The starting design is an antibody Fv set against a putative SnoaL-like aldol condensation-catalyzing enzyme from Streptomyces. All structures and binding outcomes described here are computed, not measured.

Target: MSTPEQNRELVLTAFDTLFGKRDYEAAQEFWSEDYRQHSRHIPPGREGLFDLVRALPATLRYDNQLAVAEGDYVMLYGRYSGTGDAAAVVADVVHVENGRLTEHWDVWEDEASRAESASGLPMFGDHFPPDRAG

Starting design: VH: EVQLVESGGGLVQPGGSLKLSCAASGFTLSDYIMNWVRQAPGKGLEWVARITSKKSKYDTYYADSVKDRFTISRDDSKNTAYLQMNNLKTEDTAVYYCAREIIEQGGVEIYWGQGTLVTVSS VL: QTVVTQEPSLTVSPGGTVTLTCGSSTGSSLFRSLANWVQQKPGQAPRGLIGSASNKFSGTPARFSGSLLGGKAALTLSGVQPEDEAEYYCLLPGGVDLVFGGGTKLTVL

Predicted starting complex, target first:
Amino acid sequence: MSTPEQNRELVLTAFDTLFGKRDYEAAQEFWSEDYRQHSRHIPPGREGLFDLVRALPATLRYDNQLAVAEGDYVMLYGRYSGTGDAAAVVADVVHVENGRLTEHWDVWEDEASRAESASGLPMFGDHFPPDRAG
Amino acid sequence: EVQLVESGGGLVQPGGSLKLSCAASGFTLSDYIMNWVRQAPGKGLEWVARITSKKSKYDTYYADSVKDRFTISRDDSKNTAYLQMNNLKTEDTAVYYCAREIIEQGGVEIYWGQGTLVTVSS
Amino acid sequence: QTVVTQEPSLTVSPGGTVTLTCGSSTGSSLFRSLANWVQQKPGQAPRGLIGSASNKFSGTPARFSGSLLGGKAALTLSGVQPEDEAEYYCLLPGGVDLVFGGGTKLTVL
């Protein structure tokens, strides 16, 4: 039985292992064999997620701004970058069971530049991304 | 060294059946995702079906246009993938390619066979 | 469902420069980085050129380059040769499927 704080740390470590280190063998110890996802963009199952990450450029990077846990769920507010176009700001929701990630939901939006921002405040961190050429 | 050789195409009447084979050499088929992709005369490429690797439990997926009529399968002991096509329609007329999908750092690479022609005509 | 859109045809002179584009109905820029470019010469099987929008596969001539441009994937041919006359497909891995654009017929005149 893991605490919410243990679940939070587990999920953050799992995300770094997969998206940061791209260590798929180690990542298999975090994602359940029965892992399911509700993302409109990610292929089914654990192998579908790993295949998506393999297909993305090697420069892919995940940065987390906030992670909060309630019961067996962890919500993350983060940023996926390094693909050569606008980064994505993503809210991820992850269910944890028996020390493994078992289910996932997300919502995605392209990170706004200063020119695209109605508020004048960045979507992530303290700085706007550079304006996109063209 | 790596080769994919399709066979089993031919002329068939509407409503008929045909089974395509894709013989692989130079690699272990069970390690890879395999696809069938077709190209109608004078038209573009259209994805037809997918079967995942052994590690991914051989899950199968189909384009809506062929679902419930076509069945993708593989026999890893023969290093061969198959496409069983039932209840064929004239719009199924195309060159059928088998394709090995390689997912590696930096993208998806698709290795193509030579294609086999299927003609559905009365 | 994702729709991939390409120019139906383009013409370029030998030695010239041409850019083919690939648009997607899916809005997220992250997934445009998955774009692959495939060449098909008349009477031949398709051949992969570029993955992950910009990564050239082994054997792809240096005159081909891929990029992300104005919300689209782009294939640029600089110093076009007569043998580059072909149909060029953009494809996106679509989760459980491969989504092909309609193809661009490149004519070298």

Numbering is sequential along each chain; H: and L: mark the heavy and light chains, and target residues have no prefix. In CDR-L1, L:L30 rests against L56, T83 and W108, and L:F31 against H41, L52 and W108. Nearby, L:S29 hydrogen-bonds to D110, L:R32 forms salt bridges with D85 and D110, and L:L34 covers A55 and L56. CDR-H3 lies along D51, R54, A55 and A58, while CDR-H2 meets E47. Each mutant is made from, and compared with, the best design so far, the incumbent.

## Mutant 1

L:S33N leaves predicted affinity about the same. Serine only grazes L56, P57 and T83, whereas asparagine settles against P57. Losses elsewhere, including the hydrogen bond from L:S52 to the A55 backbone, may offset this, and the edit is dropped.

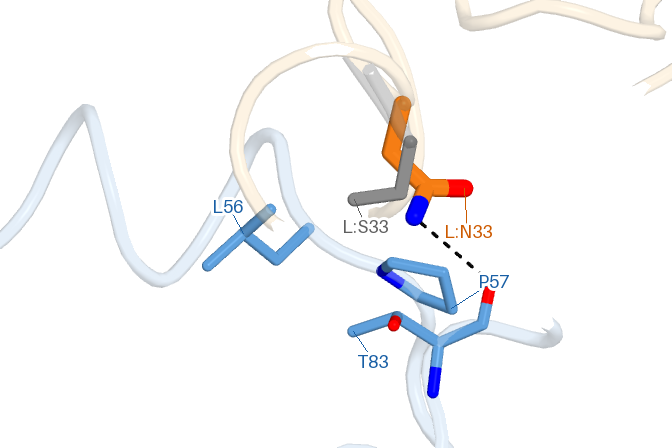
L:S33N beside L56, P57 and T83, with the old side chain gray, the new one orange and target residues blue. Throughout, dashed lines are the polar contacts of just the one model drawn; the text goes by what most predictions agree on, which may be fewer bonds.

## Mutant 2

H:Q105D is level with the incumbent by the score. Glutamine's contact with A58 gives way to a salt bridge with R22, plus a hydrogen bond and packing with Y24. The cost of desolvating a carboxylate may cancel these gains. The starting design stays.

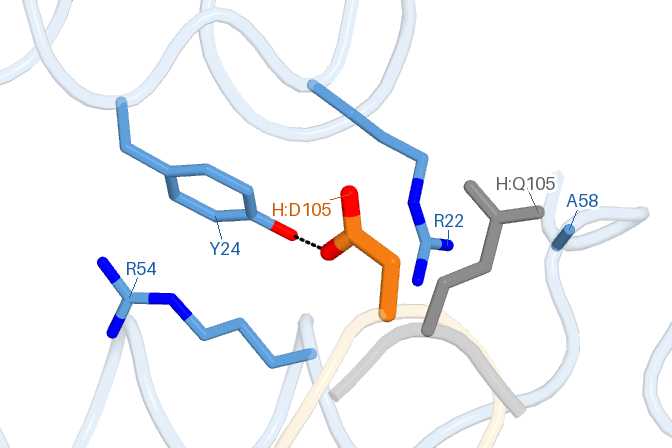
H:Q105D with R22, Y24, R54 and A58.

## Mutant 3

H:G106A + L:F31W + L:R32F makes little predicted difference and is not kept. The alanine gains a backbone hydrogen bond with R54, but tryptophan holds only H41, losing L52 and W108, and the salt bridges of L:R32 disappear. Opposing effects may be hidden in the total.

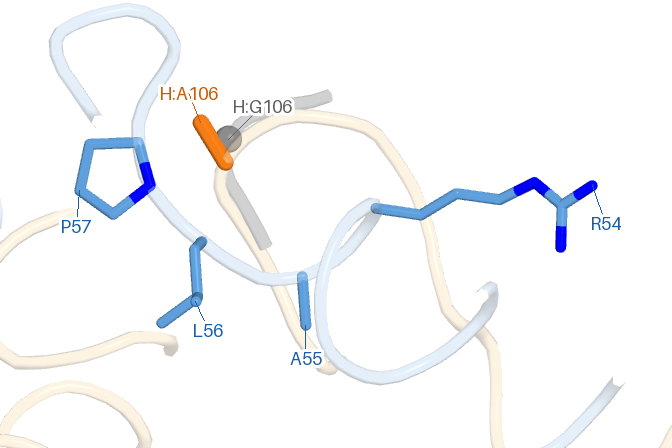
H:G106A with R54, A55, L56 and P57.

## Mutant 4

H:Q105Y + L:L34N is a far poorer predicted binder and is rejected. It cannot be placed reliably on the target, so its contacts are unknown. A polar amide plausibly suits A55 and L56 less well than leucine, though replacing the glutamine beside A58 with tyrosine could also contribute.

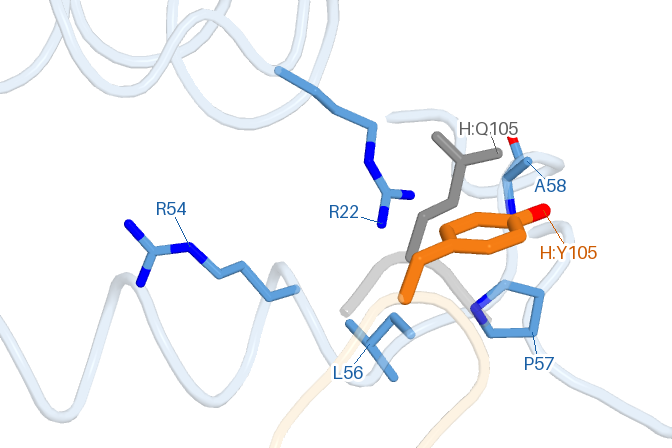
H:Q105Y with R22, R54 and A58.

## Mutant 5

With L:L30F + L:S33A + L:G95A, the modelled interface improves. Phenylalanine keeps leucine's contacts with L56, T83 and W108 and extends to L60, Y80, A87 and A88, apparently filling a largely hydrophobic pocket. L:A33 sits against P57 and T83, which serine only brushed, and L:A95 meets H41 and I42, where glycine scarcely reached P43. L:S28 also gains a hydrogen bond to D110. The edits cannot be separated here, and all three enter the new incumbent.

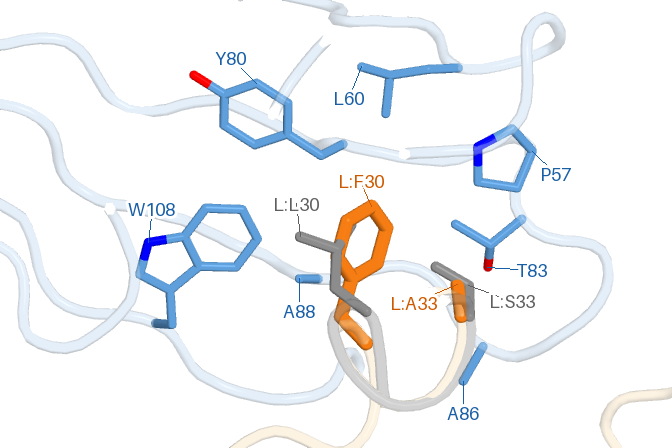
L:L30F + L:S33A with P57, L60, Y80, T83 and W108.

## Mutant 6

H:Q105W + L:F30A is expected to hurt greatly, and no dependable bound structure emerges. Alanine is too short to span the pocket from L56 to W108, a likely cause, but the glutamine that now hydrogen-bonds to Y24 is also gone. Neither edit is retained.

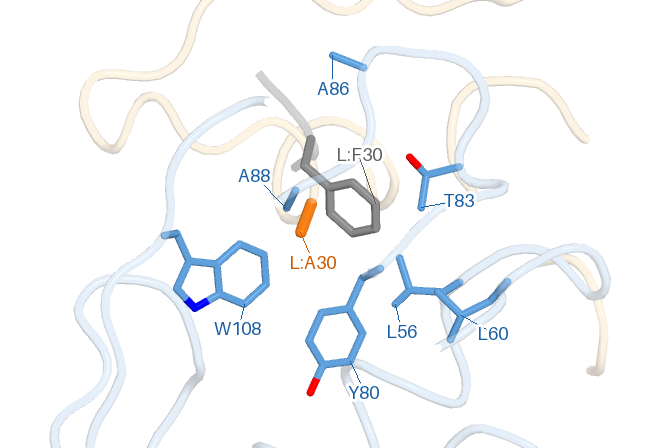
L:F30A with L56, L60, Y80 and W108.

## Mutant 7

The reversion L:F30L lowers predicted affinity. Leucine still touches L56, T83 and W108 but gives up L60, Y80, A87 and A88, and L:S28 loses its bond to D110. This single edit isolates a benefit of phenylalanine, probably its fuller occupation of the pocket, and L:F30 stays.

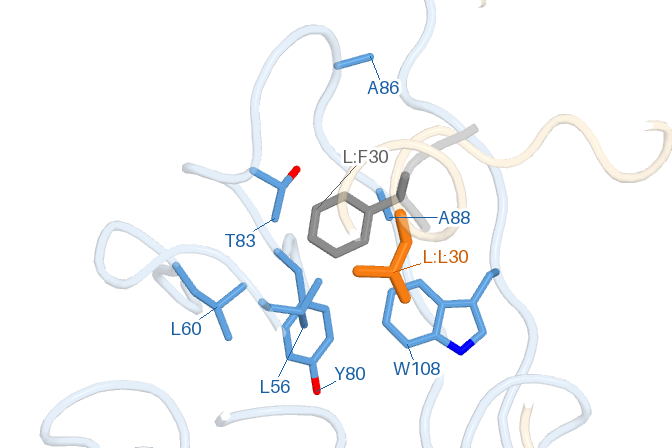
L:F30L with L56, L60, Y80, T83 and W108.

## Mutant 8

H:V108I + L:F31L + L:L34N is far inferior by the score and is discarded. The original residues cover H41, L52, A55, L56 and W108 between them; the mutant has no trustworthy pose to compare. Sharing L:L34N with mutant 4 casts suspicion on that edit, although neither mutant isolates it.

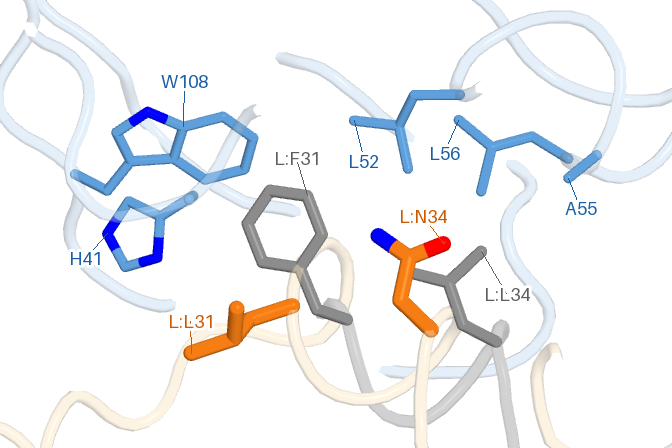
L:F31L + L:L34N with H41, L52, A55, L56 and W108.

## Mutant 9

H:E109Y is expected to help and joins the incumbent. Neither glutamate nor tyrosine contacts the target consistently, so direct contacts do not explain the gain. Elsewhere, H:I103 now meets R54, L:S28 meets W108 and L:F30 meets S81, which may reflect an indirect adjustment of the loops.

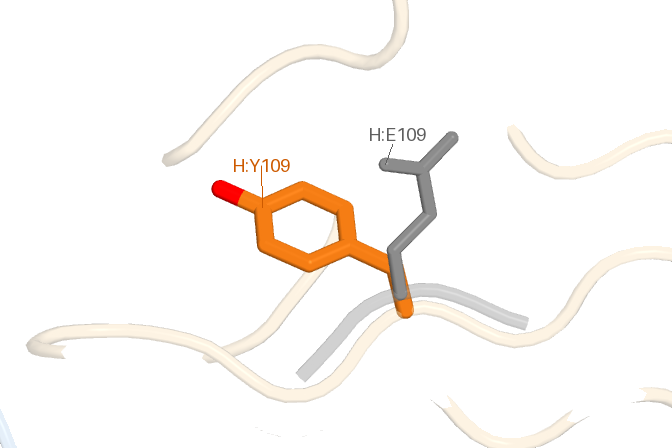
H:E109Y, with no target residue close enough to be drawn.

## Mutant 10

Under H:K55R + H:Q105W + L:F31E, the modelled interface deteriorates. Arginine reproduces lysine's salt bridge with E47 and its closeness to the like-charged R54. Tryptophan trades the Y24 hydrogen bond for contact with A58. Glutamate leaves L52 and W108 and hardly reaches H41, as might be expected of a charge at a nonpolar site. Although L:R32 regains salt bridges with D85 and D110, the incumbent stands.

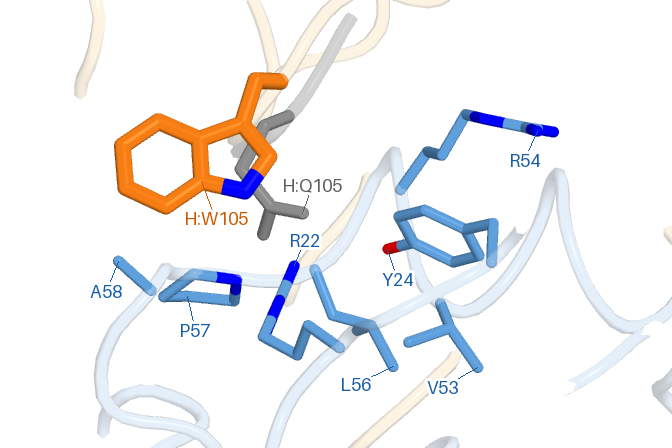
H:Q105W with R22, Y24, R54 and A58.

## Mutant 11

H:Q105D + L:R32L gives a better predicted binder, which becomes the incumbent. Aspartate preserves glutamine's hydrogen bond to Y24, packs against that ring and adds a salt bridge with R22. At L:32, neither arginine nor leucine engages the target steadily. The contacts point to aspartate, but it made no clear difference in mutant 2, so the gain may depend on L:R32L or on the edits accumulated since.

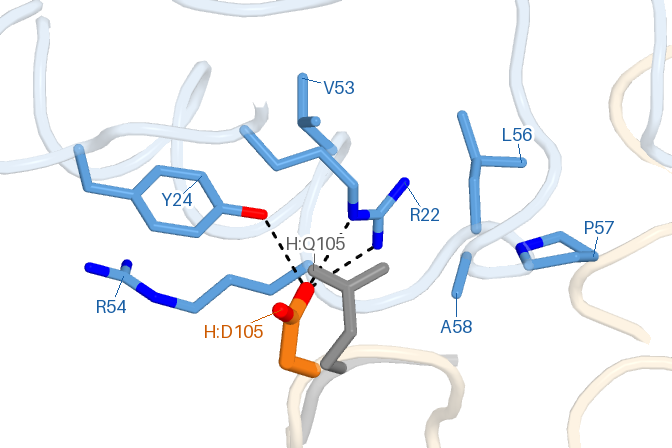
H:Q105D with R22, Y24 and the stretch from L56 to A58.

## Mutant 12

Predicted affinity is lower for L:F30L + L:F31M + L:A33T, which is set aside. Methionine keeps the partners of L:F31, and threonine adds P57 to alanine's contact with T83. Leucine again withdraws from L60, Y80, A87 and A88, which could suffice to explain the decline, though H:D105 also loses its bonds to R22 and Y24.

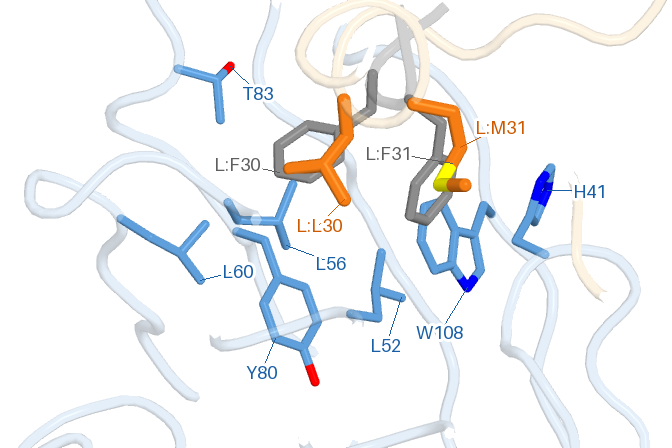
L:F30L + L:F31M with H41, L52, L60, Y80 and W108.

## Mutant 13

H:S56Y + L:F31V has much lower predicted affinity and is not adopted. Where serine only skims E47 and D51, tyrosine lies against E47 and G48 and hydrogen-bonds to D51. Valine, however, keeps H41 while losing L52 and W108, and the heavy-chain salt bridges to E47 and R22 vanish. The short valine, a displacement by the bulky tyrosine, or both may be responsible.

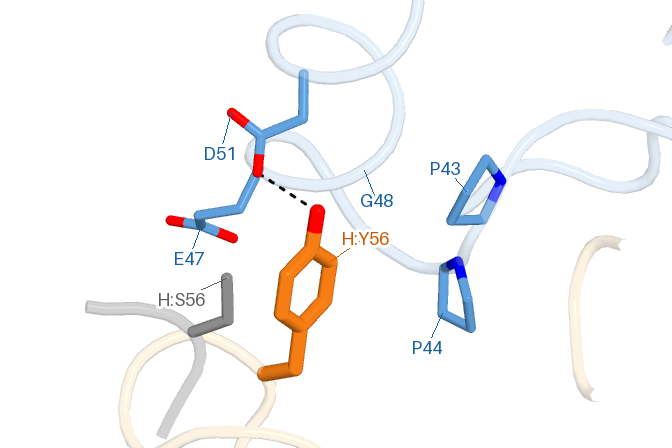
H:S56Y with E47, G48 and D51.

## Mutant 14

H:D105W is inferior by the score, so aspartate remains. Tryptophan lies against R22, Y24 and A58 but forfeits the salt bridge and hydrogen bond. In this background, polar complementarity appears to be worth more than bulk.

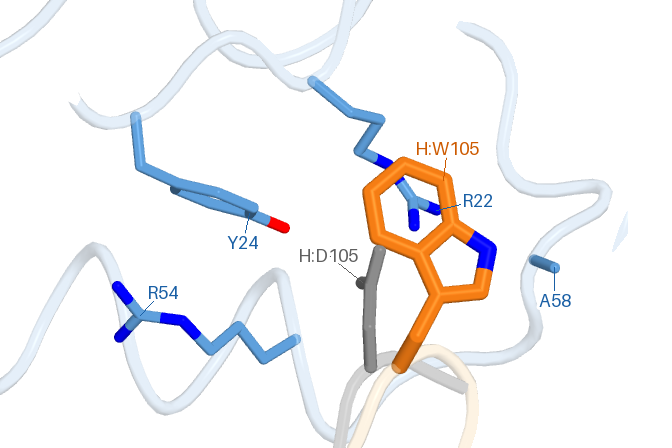
H:D105W with R22, Y24, R54 and A58.

## What the predictions favor

The best design overall is mutant 11, a far better predicted binder than the start, with a confidently modelled interface. It carries H:Q105D + H:E109Y + L:L30F + L:R32L + L:S33A + L:G95A.

Final design: VH: EVQLVESGGGLVQPGGSLKLSCAASGFTLSDYIMNWVRQAPGKGLEWVARITSKKSKYDTYYADSVKDRFTISRDDSKNTAYLQMNNLKTEDTAVYYCAREIIEDGGVYIYWGQGTLVTVSS VL: QTVVTQEPSLTVSPGGTVTLTCGSSTGSSFFLALANWVQQKPGQAPRGLIGSASNKFSGTPARFSGSLLGGKAALTLSGVQPEDEAEYYCLLPGAVDLVFGGGTKLTVL

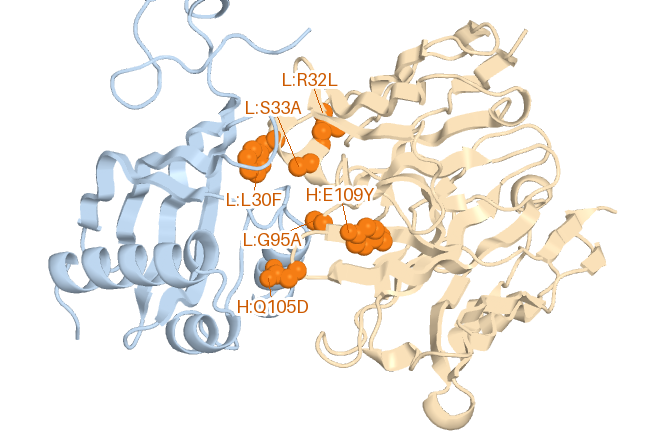
The final complex, with the target pale blue, the binder pale orange and side chains that differ from the start as orange spheres.

The predictions favor a hydrophobic CDR-L1, most clearly phenylalanine at L:30, in the pocket lined by L56, L60, Y80 and W108. Phenylalanine at L:31 and leucine at L:34 extend that surface over H41, L52 and A55, though the evidence for them comes from combined edits, and a mutant with tryptophan at L:31 holds level. Polar contacts surround this core: serines at L:28 and L:29 bond to D110, a positive side chain at H:55 pairs with E47, and aspartate at H:105 engages R22 and Y24. Tyrosine is preferred to glutamate at H:109 without steady contact, whereas arginine at L:32 appears dispensable. The changes to avoid are a smaller side chain at L:30, tryptophan in place of H:D105 and, less certainly, short or charged residues at L:31 and a polar one at L:34.